# Substitutions in an antibody Fv against a cold shock domain

The target is a cold shock domain-containing protein from Ferruginivarius sediminum: MREESFASAANDDGGQFASGTVKFYRADKGFGFVTPDDGSGDVYLPSKVLDALGIDRLQKGQRVKLRRRQGAKGPEVEDLRVLAS

The starting antibody Fv has these heavy and light variable domains: VH: EVQLQQSGPELVRPGASMKISCKASGYTFTDYFMNWVKQSHGKNLEWIGLIYPSANFTSYNQKFKGKATLTVDKSSSTAYMELLSLTSEDSAVYYCARMPLDDDDDNSSDYWGQGTTLTVSS VL: QAVVTQESALTTSPGETVTLTCRSSTGAITTRYTVNWVQEKPDHLFTGLIGGKNKRNPGVPARFSGSLIGDKAALTITGAQTEDEAIYFCALWNIGQVVFGGGTKLTVL

Structure prediction before any mutation:
């Protein structure tokens, strides 16, 4: 039913992007969290991900797509796309 | 009506470990950071670290890595700090203190627990 | 390793305006920092006064205000009262670290 099939593997970043919402980002703390739409729990958003996008902050409620990896202490955002509203 | 109720004073021997509790009420526990602070000699304040209960995420002052471990029990709205390998230099008053997640929130309250006195004596 | 410096003591009188300051050894305190102000009264009674973006905590009297003045953070008490006699700490939140100032003892005579 879904069309996330074989033709969508255009990059080799190893993961599928999920939709989510920025819960908060504290520039003074250098981190934030994203809440995925799938209910799997908040995902850690380190400042290095924002640095790669060339931005220094995100607003609470910003819609995003995220690719995550499992870390030793829980899921972490590896790559982020800010969605146009 | 926000309240942070800490466990009572402790007298422990060097080398022991001990755990201080901080029971939160009057707010949604998982929507705020919980900080821990050490007050030495009745004056000097040092930040130990924080925990974000919703994700069990911790961030520590480098000085306290290996000394302090922060945890939560979300079902009882209680934050814990365990201090390891105690020495006389750990004798102090310890506080939990709530901090908002977003600095744009109208509720930028910063409520403190009453403090827990720890005395480490031989 | 930032060092945060506050006046060690200040004296004021009821009805006067007094300003306490908070300076960082690493440079100007800018809007990138979160600056908190807390009050300590006898028997370890800590109350948060000013949170992020200089917002007063609920229940804190309007005479307390936070600001940035030049390179420093400031706590101003407009119309000081005798119950304002206390020790006031600033805390600077900077990229995963928090540094407290040494505290200012305010005496209200």
């Amino acid at each position: 039913m879904r069309e996330e099939s074989f033709a969508s593997a255009a990059n080799d970043d190893g993961g599928q992007f999920a939709s989510g919402t920025v819960k908060f980002y504290r520039a003074d703390k250098g981190f934030g969290f994203v809440t995925p739409d799938d209910g799997s729990g908040d995902v850690y958003l380190p400042s290095k991900v924002l640095d790669a996008l060339g931005i220094d902050r995100l607003q609470k409620g910003q819609r995003v797509k995220l690719r995550r990896r499992q870390g030793a202490k829980g899921p972490e955002v590896e790559d982020l796309r800010v969605l146009a509203s | 009506e926000v309240q942070l109720q800490q466990s009572g004073p402790e007298l422990v021997r060097p080398g022991a470990s001990m755990k201080i509790s901080c029971k939160a009420s009057g707010y949604t526990f998982t929507d705020y950071f919980m900080n821990w602070v050490k007050q030495s000699h009745g004056k000097n304040l040092e930040w130990i670290g924080l925990i974000y209960p919703s994700a069990n995420f911790t961030s520590y002052n480098q000085k306290f890595k290996g000394k302090a471990t922060l945890t939560v029990d979300k079902s009882s709205s209680t934050a814990y700090m365990e201090l390891l390998s105690l020495t006389s230099e750990d004798s102090a008053v310890y506080y939990c203190a709530r901090m908002p997640l977003d600095d744009d929130d109208d509720n930028s309250s910063d409520y403190w627990g009453q403090g827990t006195t720890l005395t480490v004596s031989s | 390793q930032a060092v945060v410096t506050q006046e060690s003591a200040l004296t004021t009188s009821p009805g006067e305006t007094v300003t306490l300051t908070c300076r960082s050894s690493t440079g100007a305190i800018t809007t990138r920092y979160t600056v908190n102000w807390v009050q300590e009264k006898p028997d370890h009674l800590f109350t948060g006064l000013i949170g992020g973006k200089n917002k007063r905590n609920p229940g804190v009297p309007a005479r307390f205000s936070g600001s940035l003045i030049g390179d420093k953070a400031a706590l101003t008490i407009t119309g000081a009262q005798t119950e304002d006699e206390a020790i006031y700490f600033c805390a600077l939140w900077n990229i995963g670290q928090v540094v407290f100032g040494g505290g200012t003892k305010l005496t209200v005579l």

The target site is a face of β-strands carrying aromatic Phe24, Phe31, Phe33 and Tyr44, bordered by charged Lys23, Arg26, Asp28, Lys29, Asp42 and Lys73. Initially, the heavy chain covers the aromatic patch, while the light chain meets the stretch from Arg26 to Lys29. Antibody numbering is sequential along each chain.

All structures and outcomes here come from modelling, so they are plausible predictions that no measurement has confirmed. Each step is compared with the parent sequence, the best design up to that point.

## Step 1: light N94H and Q97L

With light N94H and Q97L, predicted affinity is essentially unchanged. Light His94 only grazes target Asp28, as the asparagine did, and position 97 has no lasting contact in either form. The parent sequence stays.

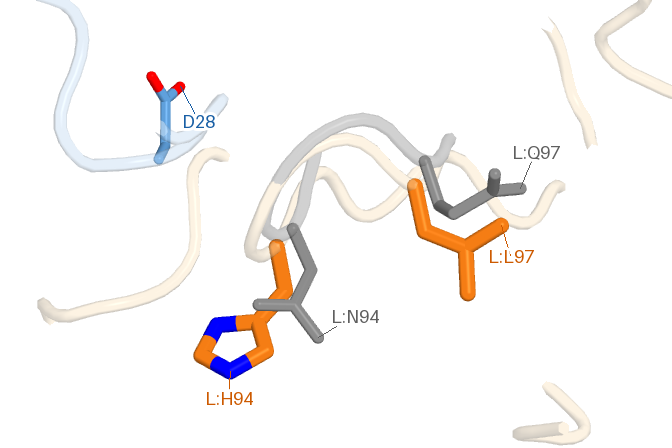
Light N94H and Q97L with target Asp28, showing old side chains in gray, new ones in orange and target residues in blue. Here and below, any dashes link polar atoms that lie close in one sampled model; the discussion ignores those that don't recur across predictions.

## Step 2: heavy L101F and D103R

Heavy L101F and D103R weaken the modelled interaction and are dropped. In CDR-H3, Leu101 lay against target Phe24 and hydrogen-bonded through its backbone to target Arg26, which heavy Asp103 brushed. The pose moves, and neither new residue holds a contact. An arginine may be repelled by target Arg26, but either substitution could be responsible.

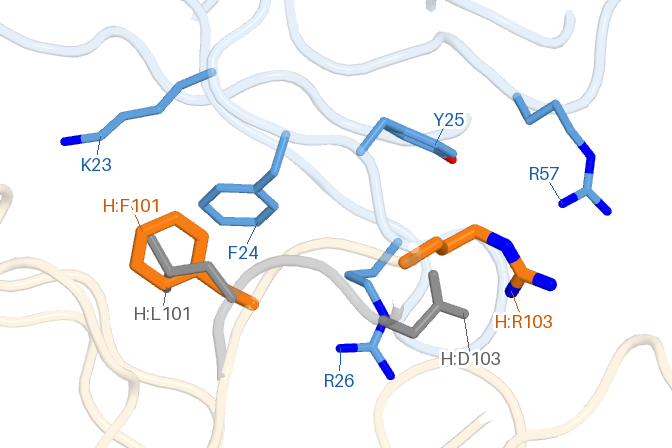
Heavy L101F and D103R with target residues including Phe24 and Arg26.

## Step 3: heavy F57L and D105T

Predicted affinity is lower with heavy F57L and D105T, so neither is kept. In CDR-H2, Leu57 still meets target Phe31, Phe33 and Tyr44, while position 105 stays off the target. Some contacts form elsewhere, but heavy-chain hydrogen bonds to target Asp42 and Arg26 disappear. Leucine may cover the aromatic patch less well than a flat ring.

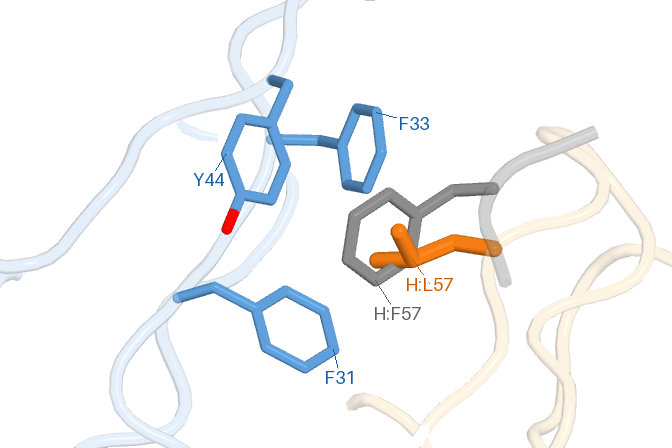
Heavy F57L with target Phe31, Phe33 and Tyr44.

## Step 4: heavy L101M and D102L

Heavy L101M and D102L leave the modelled interaction about as strong as before. Heavy Met101 rests on target Phe31, and heavy Leu102, replacing an aspartate with only glancing contacts, takes over against target Phe24 and Arg26. New backbone hydrogen bonds reach target Lys29 and Lys73, but the rearrangement yields no net benefit and is not adopted.

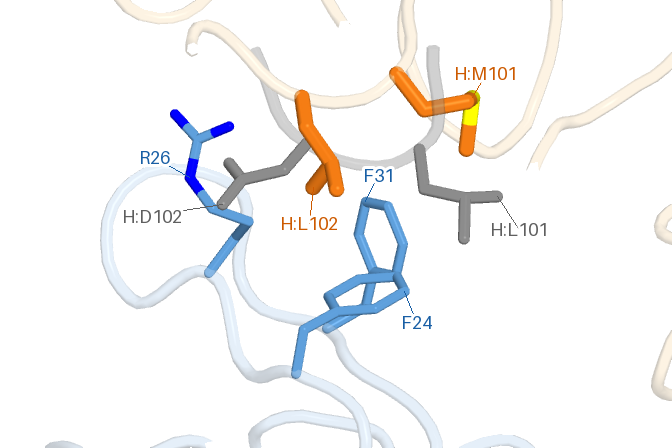
Heavy L101M and D102L with target Phe24, Arg26 and Phe31, the old binder overlaid on the new pose.

## Step 5: light N94H

On its own, light N94H makes no appreciable difference to predicted affinity and is set aside. The histidine again just skims target Asp28. Heavy Ser54 loses its hydrogen bond to target Asp42, apparently at little cost.

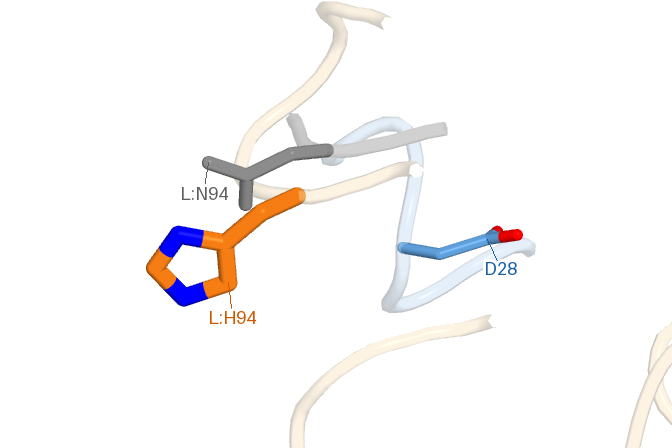
Light N94H with target Asp28.

## Step 6: light T34R and W93K

With light T34R and W93K, predicted affinity is much lower, and the pair is discarded. Light Thr34 hydrogen-bonded to target Arg26 and Asp28, and light Trp93 lay against target Lys29. The variant cannot be placed reliably on the target, so its contacts are unknown. Adding positive charges beside an arginine and a lysine is a plausible cause.

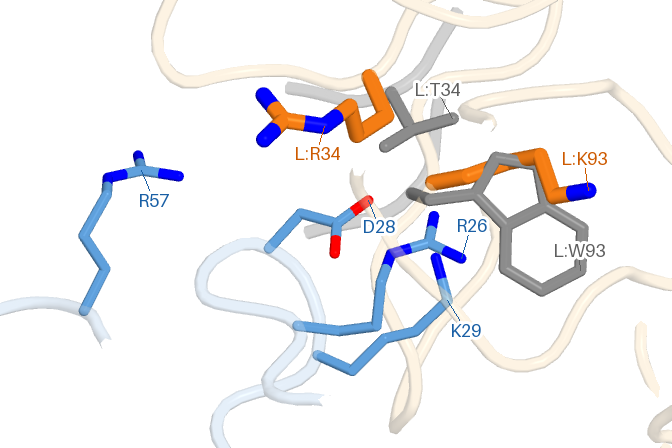
Light T34R and W93K overlaid on the earlier design's pose, with target Arg26, Asp28, Lys29 and Arg57.

## Step 7: heavy D102S and D105W

The modelled interaction gets weaker with heavy D102S and D105W, and the parent sequence stands. Heavy Asp102 skirted target Arg26 and Lys60, the serine skirts only Arg26, and position 105 remains out of contact. These small differences explain little, though CDR-H3 does lose negative charge near basic target residues.

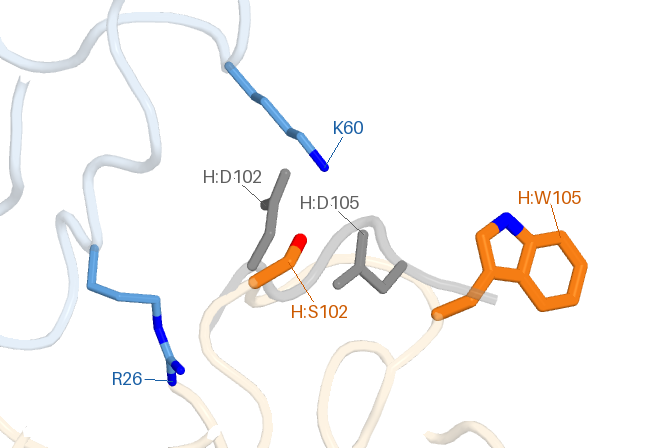
Heavy D102S and D105W with target Arg26 and Lys60.

## Step 8: heavy A55L

Heavy A55L lowers predicted affinity and is not kept. The alanine sat against target Phe33, and the leucine also presses on target Asp42. The pose shifts, and heavy Tyr52 and Ser54 lose their hydrogen bonds to that aspartate. This part of CDR-H2 probably has too little room for a branched side chain.

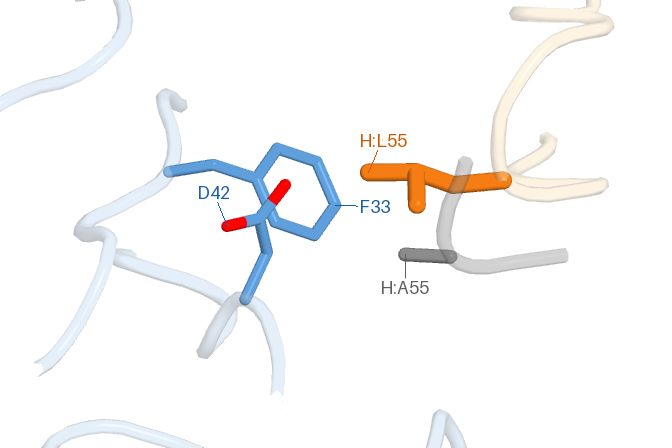
Heavy A55L with target Phe33 and Asp42.

## Step 9: heavy D110M

Predicted affinity holds level with heavy D110M, so the parent sequence remains. Neither residue engages the target from this CDR-H3 position. The bond from heavy Ser54 to target Asp42 again vanishes without evident penalty.

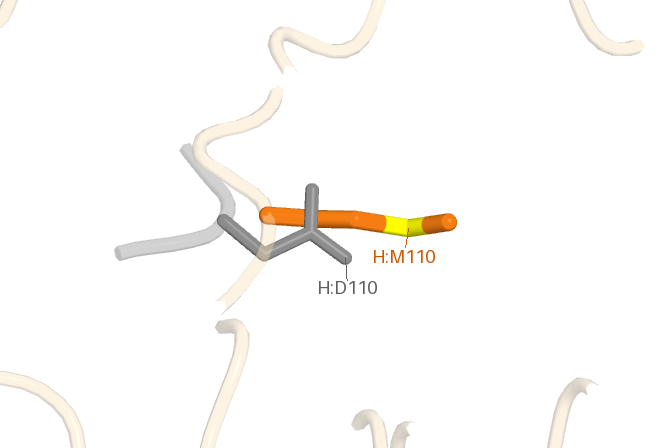
Heavy D110M, the old binder overlaid on the new pose, with no target residue near enough to draw.

## Step 10: heavy F57W and T58I

Heavy F57W and T58I strengthen the modelled interaction, and both enter the parent sequence. Heavy Trp57 keeps target Phe33 and Tyr44 and extends to Lys73 and Gly74, leaving target Phe31, which light Ile95 now touches. Heavy position 58, previously unengaged, forms a backbone-to-backbone hydrogen bond with target Lys73, and heavy Ser59 settles against that lysine. The wider indole ring may help CDR-H2 reach this edge of the site, but the step cannot apportion credit.

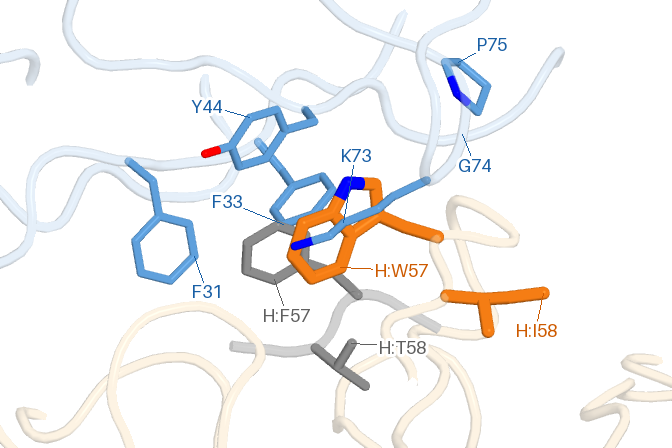
Heavy F57W and T58I with target Phe31, Phe33, Tyr44, Lys73, Gly74 and Pro75.

## Step 11: heavy L101W

Predicted affinity is higher with heavy L101W, which is carried forward. The leucine touched target Phe24 and made a backbone bond to Arg26, whereas the tryptophan spans target Phe24, Arg26 and Phe31. An indole can lie against both aromatic rings and an arginine's flat, charged tip, which may explain the gain. Ring character alone may be insufficient, given the phenylalanine variant in step 2.

Hydrogen bonds also reshuffle. Heavy Ser54 gains target Lys23 and Asp42, and the light Tyr33 backbone gains target Lys29, while heavy Tyr52 releases Asp42 and light Thr34 releases Arg26.

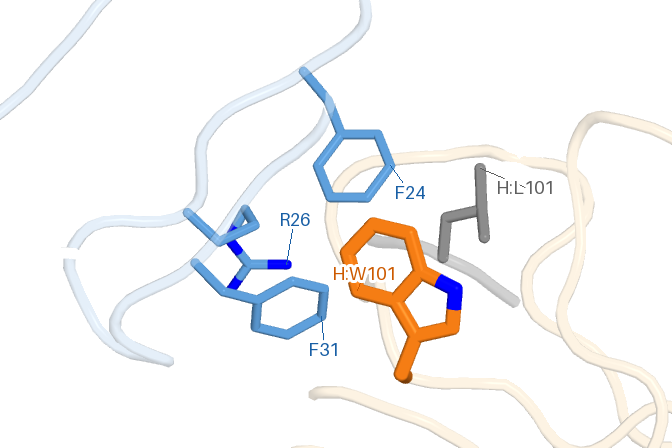
Heavy L101W with target Phe24, Arg26 and Phe31, the old binder overlaid on the new pose.

## Step 12: heavy D104S and light R32K

Heavy D104S with light R32K makes the modelled interaction far weaker, and both are dropped. In the parent sequence, heavy Asp104 forms a salt bridge with target Arg26, which neutral serine cannot replace. Light Arg32 has a backbone hydrogen bond with target Lys29, whereas the lysine merely brushes Asp28 and Lys29. Heavy Trp101 also loses target Phe31. Either substitution, or both, could account for the decline.

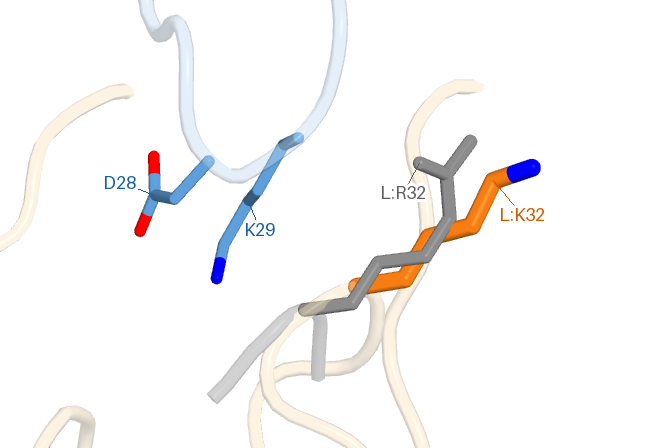
Light R32K with target Asp28 and Lys29.

## Step 13: light I95V and G96P

Light I95V and G96P raise predicted affinity and join the parent sequence. In CDR-L3, the smaller Val95 preserves the contact with target Phe31, and Pro96 rests against target Lys73, where glycine had no stable contact. Proline offers a compact nonpolar surface and may stiffen the loop, although its effect is not separated from the valine's.

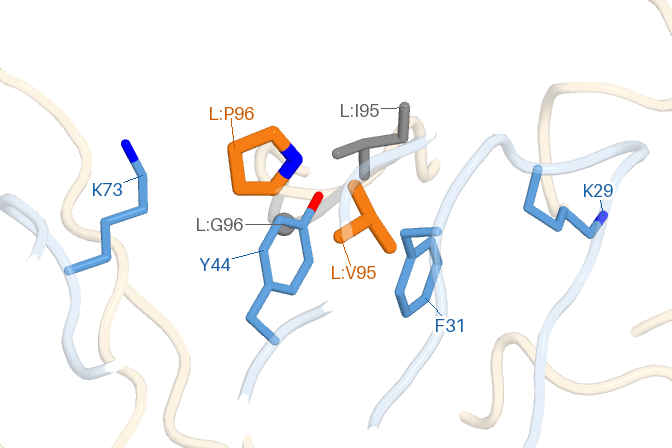
Light I95V and G96P with target Lys29, Phe31, Tyr44 and Lys73.

## Step 14: heavy I58L and light Y33W

With heavy I58L and light Y33W, predicted affinity is lower, so neither is retained. Heavy Leu58 preserves the backbone bond to target Lys73, and light Trp33 makes a backbone bond to target Lys29, which the tyrosine only grazed in this parent sequence. The contacts do not explain the decline.

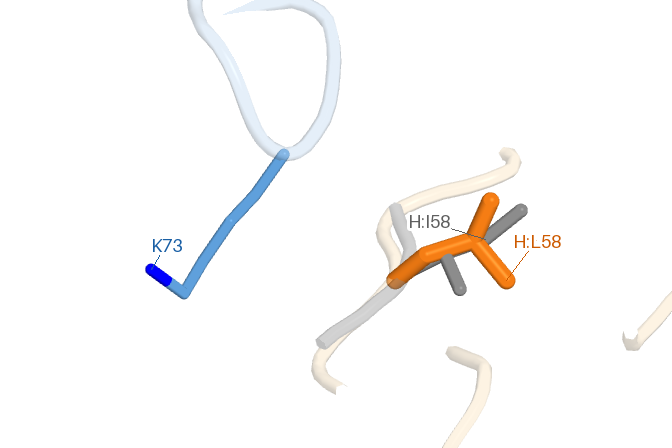
Heavy I58L with target Lys73.

## Step 15: heavy W57F and W101L

Heavy W57F and W101L, which restore the starting residues, weaken the modelled interaction greatly, and the tryptophans stay. Heavy Phe57 no longer reaches target Gly74. Heavy Leu101 keeps only target Phe24, giving up Arg26, Lys29 and Phe31. Heavy Thr30 and Ser54 also lose hydrogen bonds to target Lys23, and Ser54 to Asp42, although heavy Tyr52 regains Asp42. Reduced coverage of the site is a likely cause.

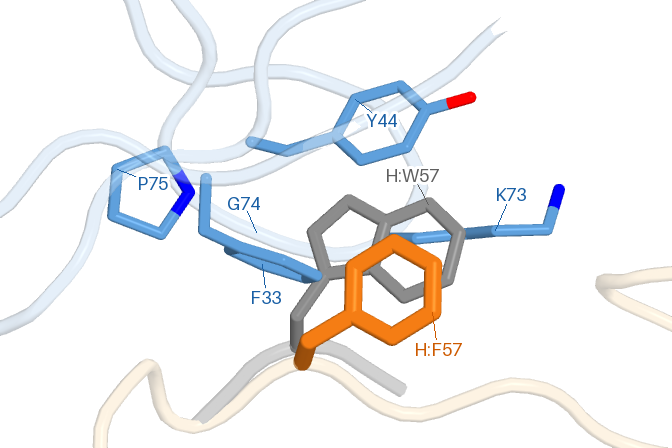
Heavy W57F with target Phe33, Tyr44, Lys73, Gly74 and Pro75.

## Step 16: heavy Y52Q and light P96Y

Predicted affinity is far lower with heavy Y52Q and light P96Y, and both are discarded. Heavy Gln52 still touches target Phe33 but lacks the tyrosine's hydrogen bond to Lys23. Light Tyr96 keeps target Lys73 and adds packing and a hydrogen bond with Tyr44. Meanwhile, heavy Ser54 loses target Lys23, and heavy Trp101 loses Arg26 and Lys29. New contacts on one side seemingly fail to offset losses across the site.

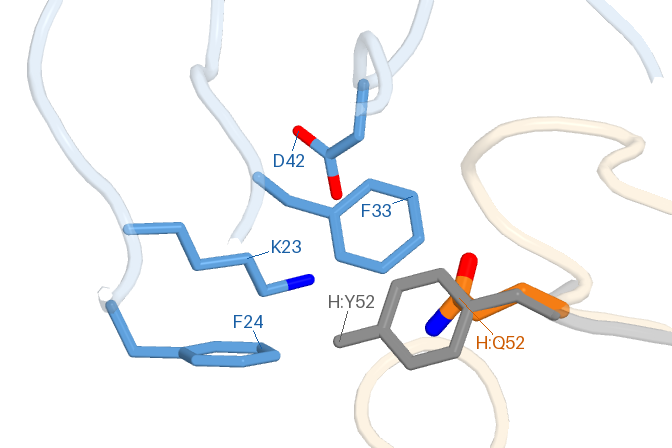
Heavy Y52Q with target Lys23, Phe24, Phe33 and Asp42.

## Step 17: heavy W57F and light I29V

The modelled interaction is weaker with heavy W57F and light I29V, leaving the parent sequence in place. Heavy Phe57 again misses target Gly74, and the heavy Thr30 backbone loses target Lys23. Light position 29 is off the interface in both forms, so the smaller ring is the likelier cause. The steeper fall in step 15 fits a separate contribution from heavy Trp101.

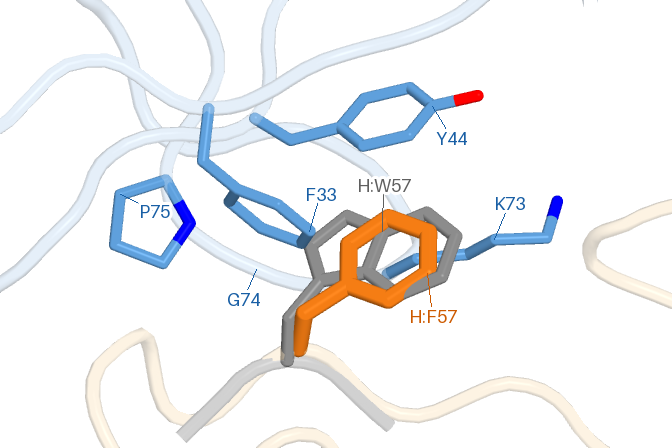
Heavy W57F with target Phe33, Tyr44, Lys73, Gly74 and Pro75.

## The final design

The best design carries heavy F57W, T58I and L101W with light I95V and G96P. Its predicted affinity is far higher than at the start, and its interface is modelled with confidence.

Its sequence is: VH: EVQLQQSGPELVRPGASMKISCKASGYTFTDYFMNWVKQSHGKNLEWIGLIYPSANWISYNQKFKGKATLTVDKSSSTAYMELLSLTSEDSAVYYCARMPWDDDDDNSSDYWGQGTTLTVSS VL: QAVVTQESALTTSPGETVTLTCRSSTGAITTRYTVNWVQEKPDHLFTGLIGGKNKRNPGVPARFSGSLIGDKAALTITGAQTEDEAIYFCALWNVPQVVFGGGTKLTVL

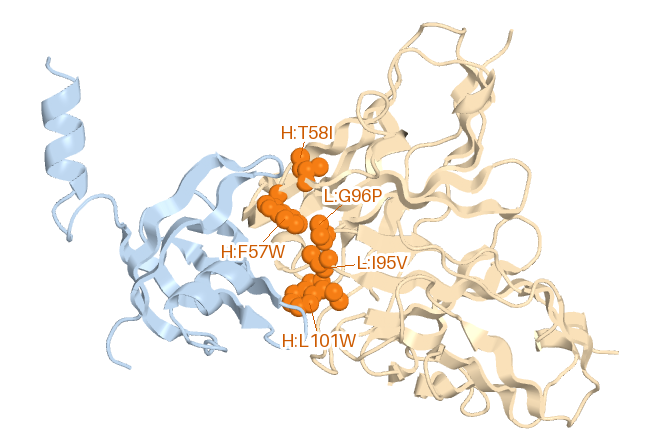
The whole final complex, with the target pale blue, the binder pale orange and side chains that differ from the start as orange spheres.

## What this target wants from a binder

The predictions favor broad rings over the aromatic patch. Heavy Trp101, the only gain shown by a lone substitution, covers target Phe24, Arg26, Lys29 and Phe31. Heavy Trp57 covers target Phe33, Tyr44, Lys73 and Gly74. Compact light Val95 and Pro96 meet target Phe31 and Lys73, and heavy Ile58 holds that lysine backbone to backbone.

Around the rim, they favor complementary polar groups. Heavy Tyr52 and Asp31 engage target Lys23, and small heavy Ser54 and Ala55 fit beside target Asp42. Acidic CDR-H3 residues face target Arg26, with heavy Asp102 and Asp103 forming the final salt bridges, although Asp103 also lies near like-charged target Asp28. Light Thr31, Arg32 and Thr34 hydrogen-bond to target Lys29.

The predictions argue against bulk at heavy 55 and smaller side chains in place of the heavy tryptophans at 57 and 101. More tentatively, since the evidence comes from paired substitutions, they disfavor replacing heavy Tyr52 or Asp104 and adding positive charge near target Arg26 and Lys29.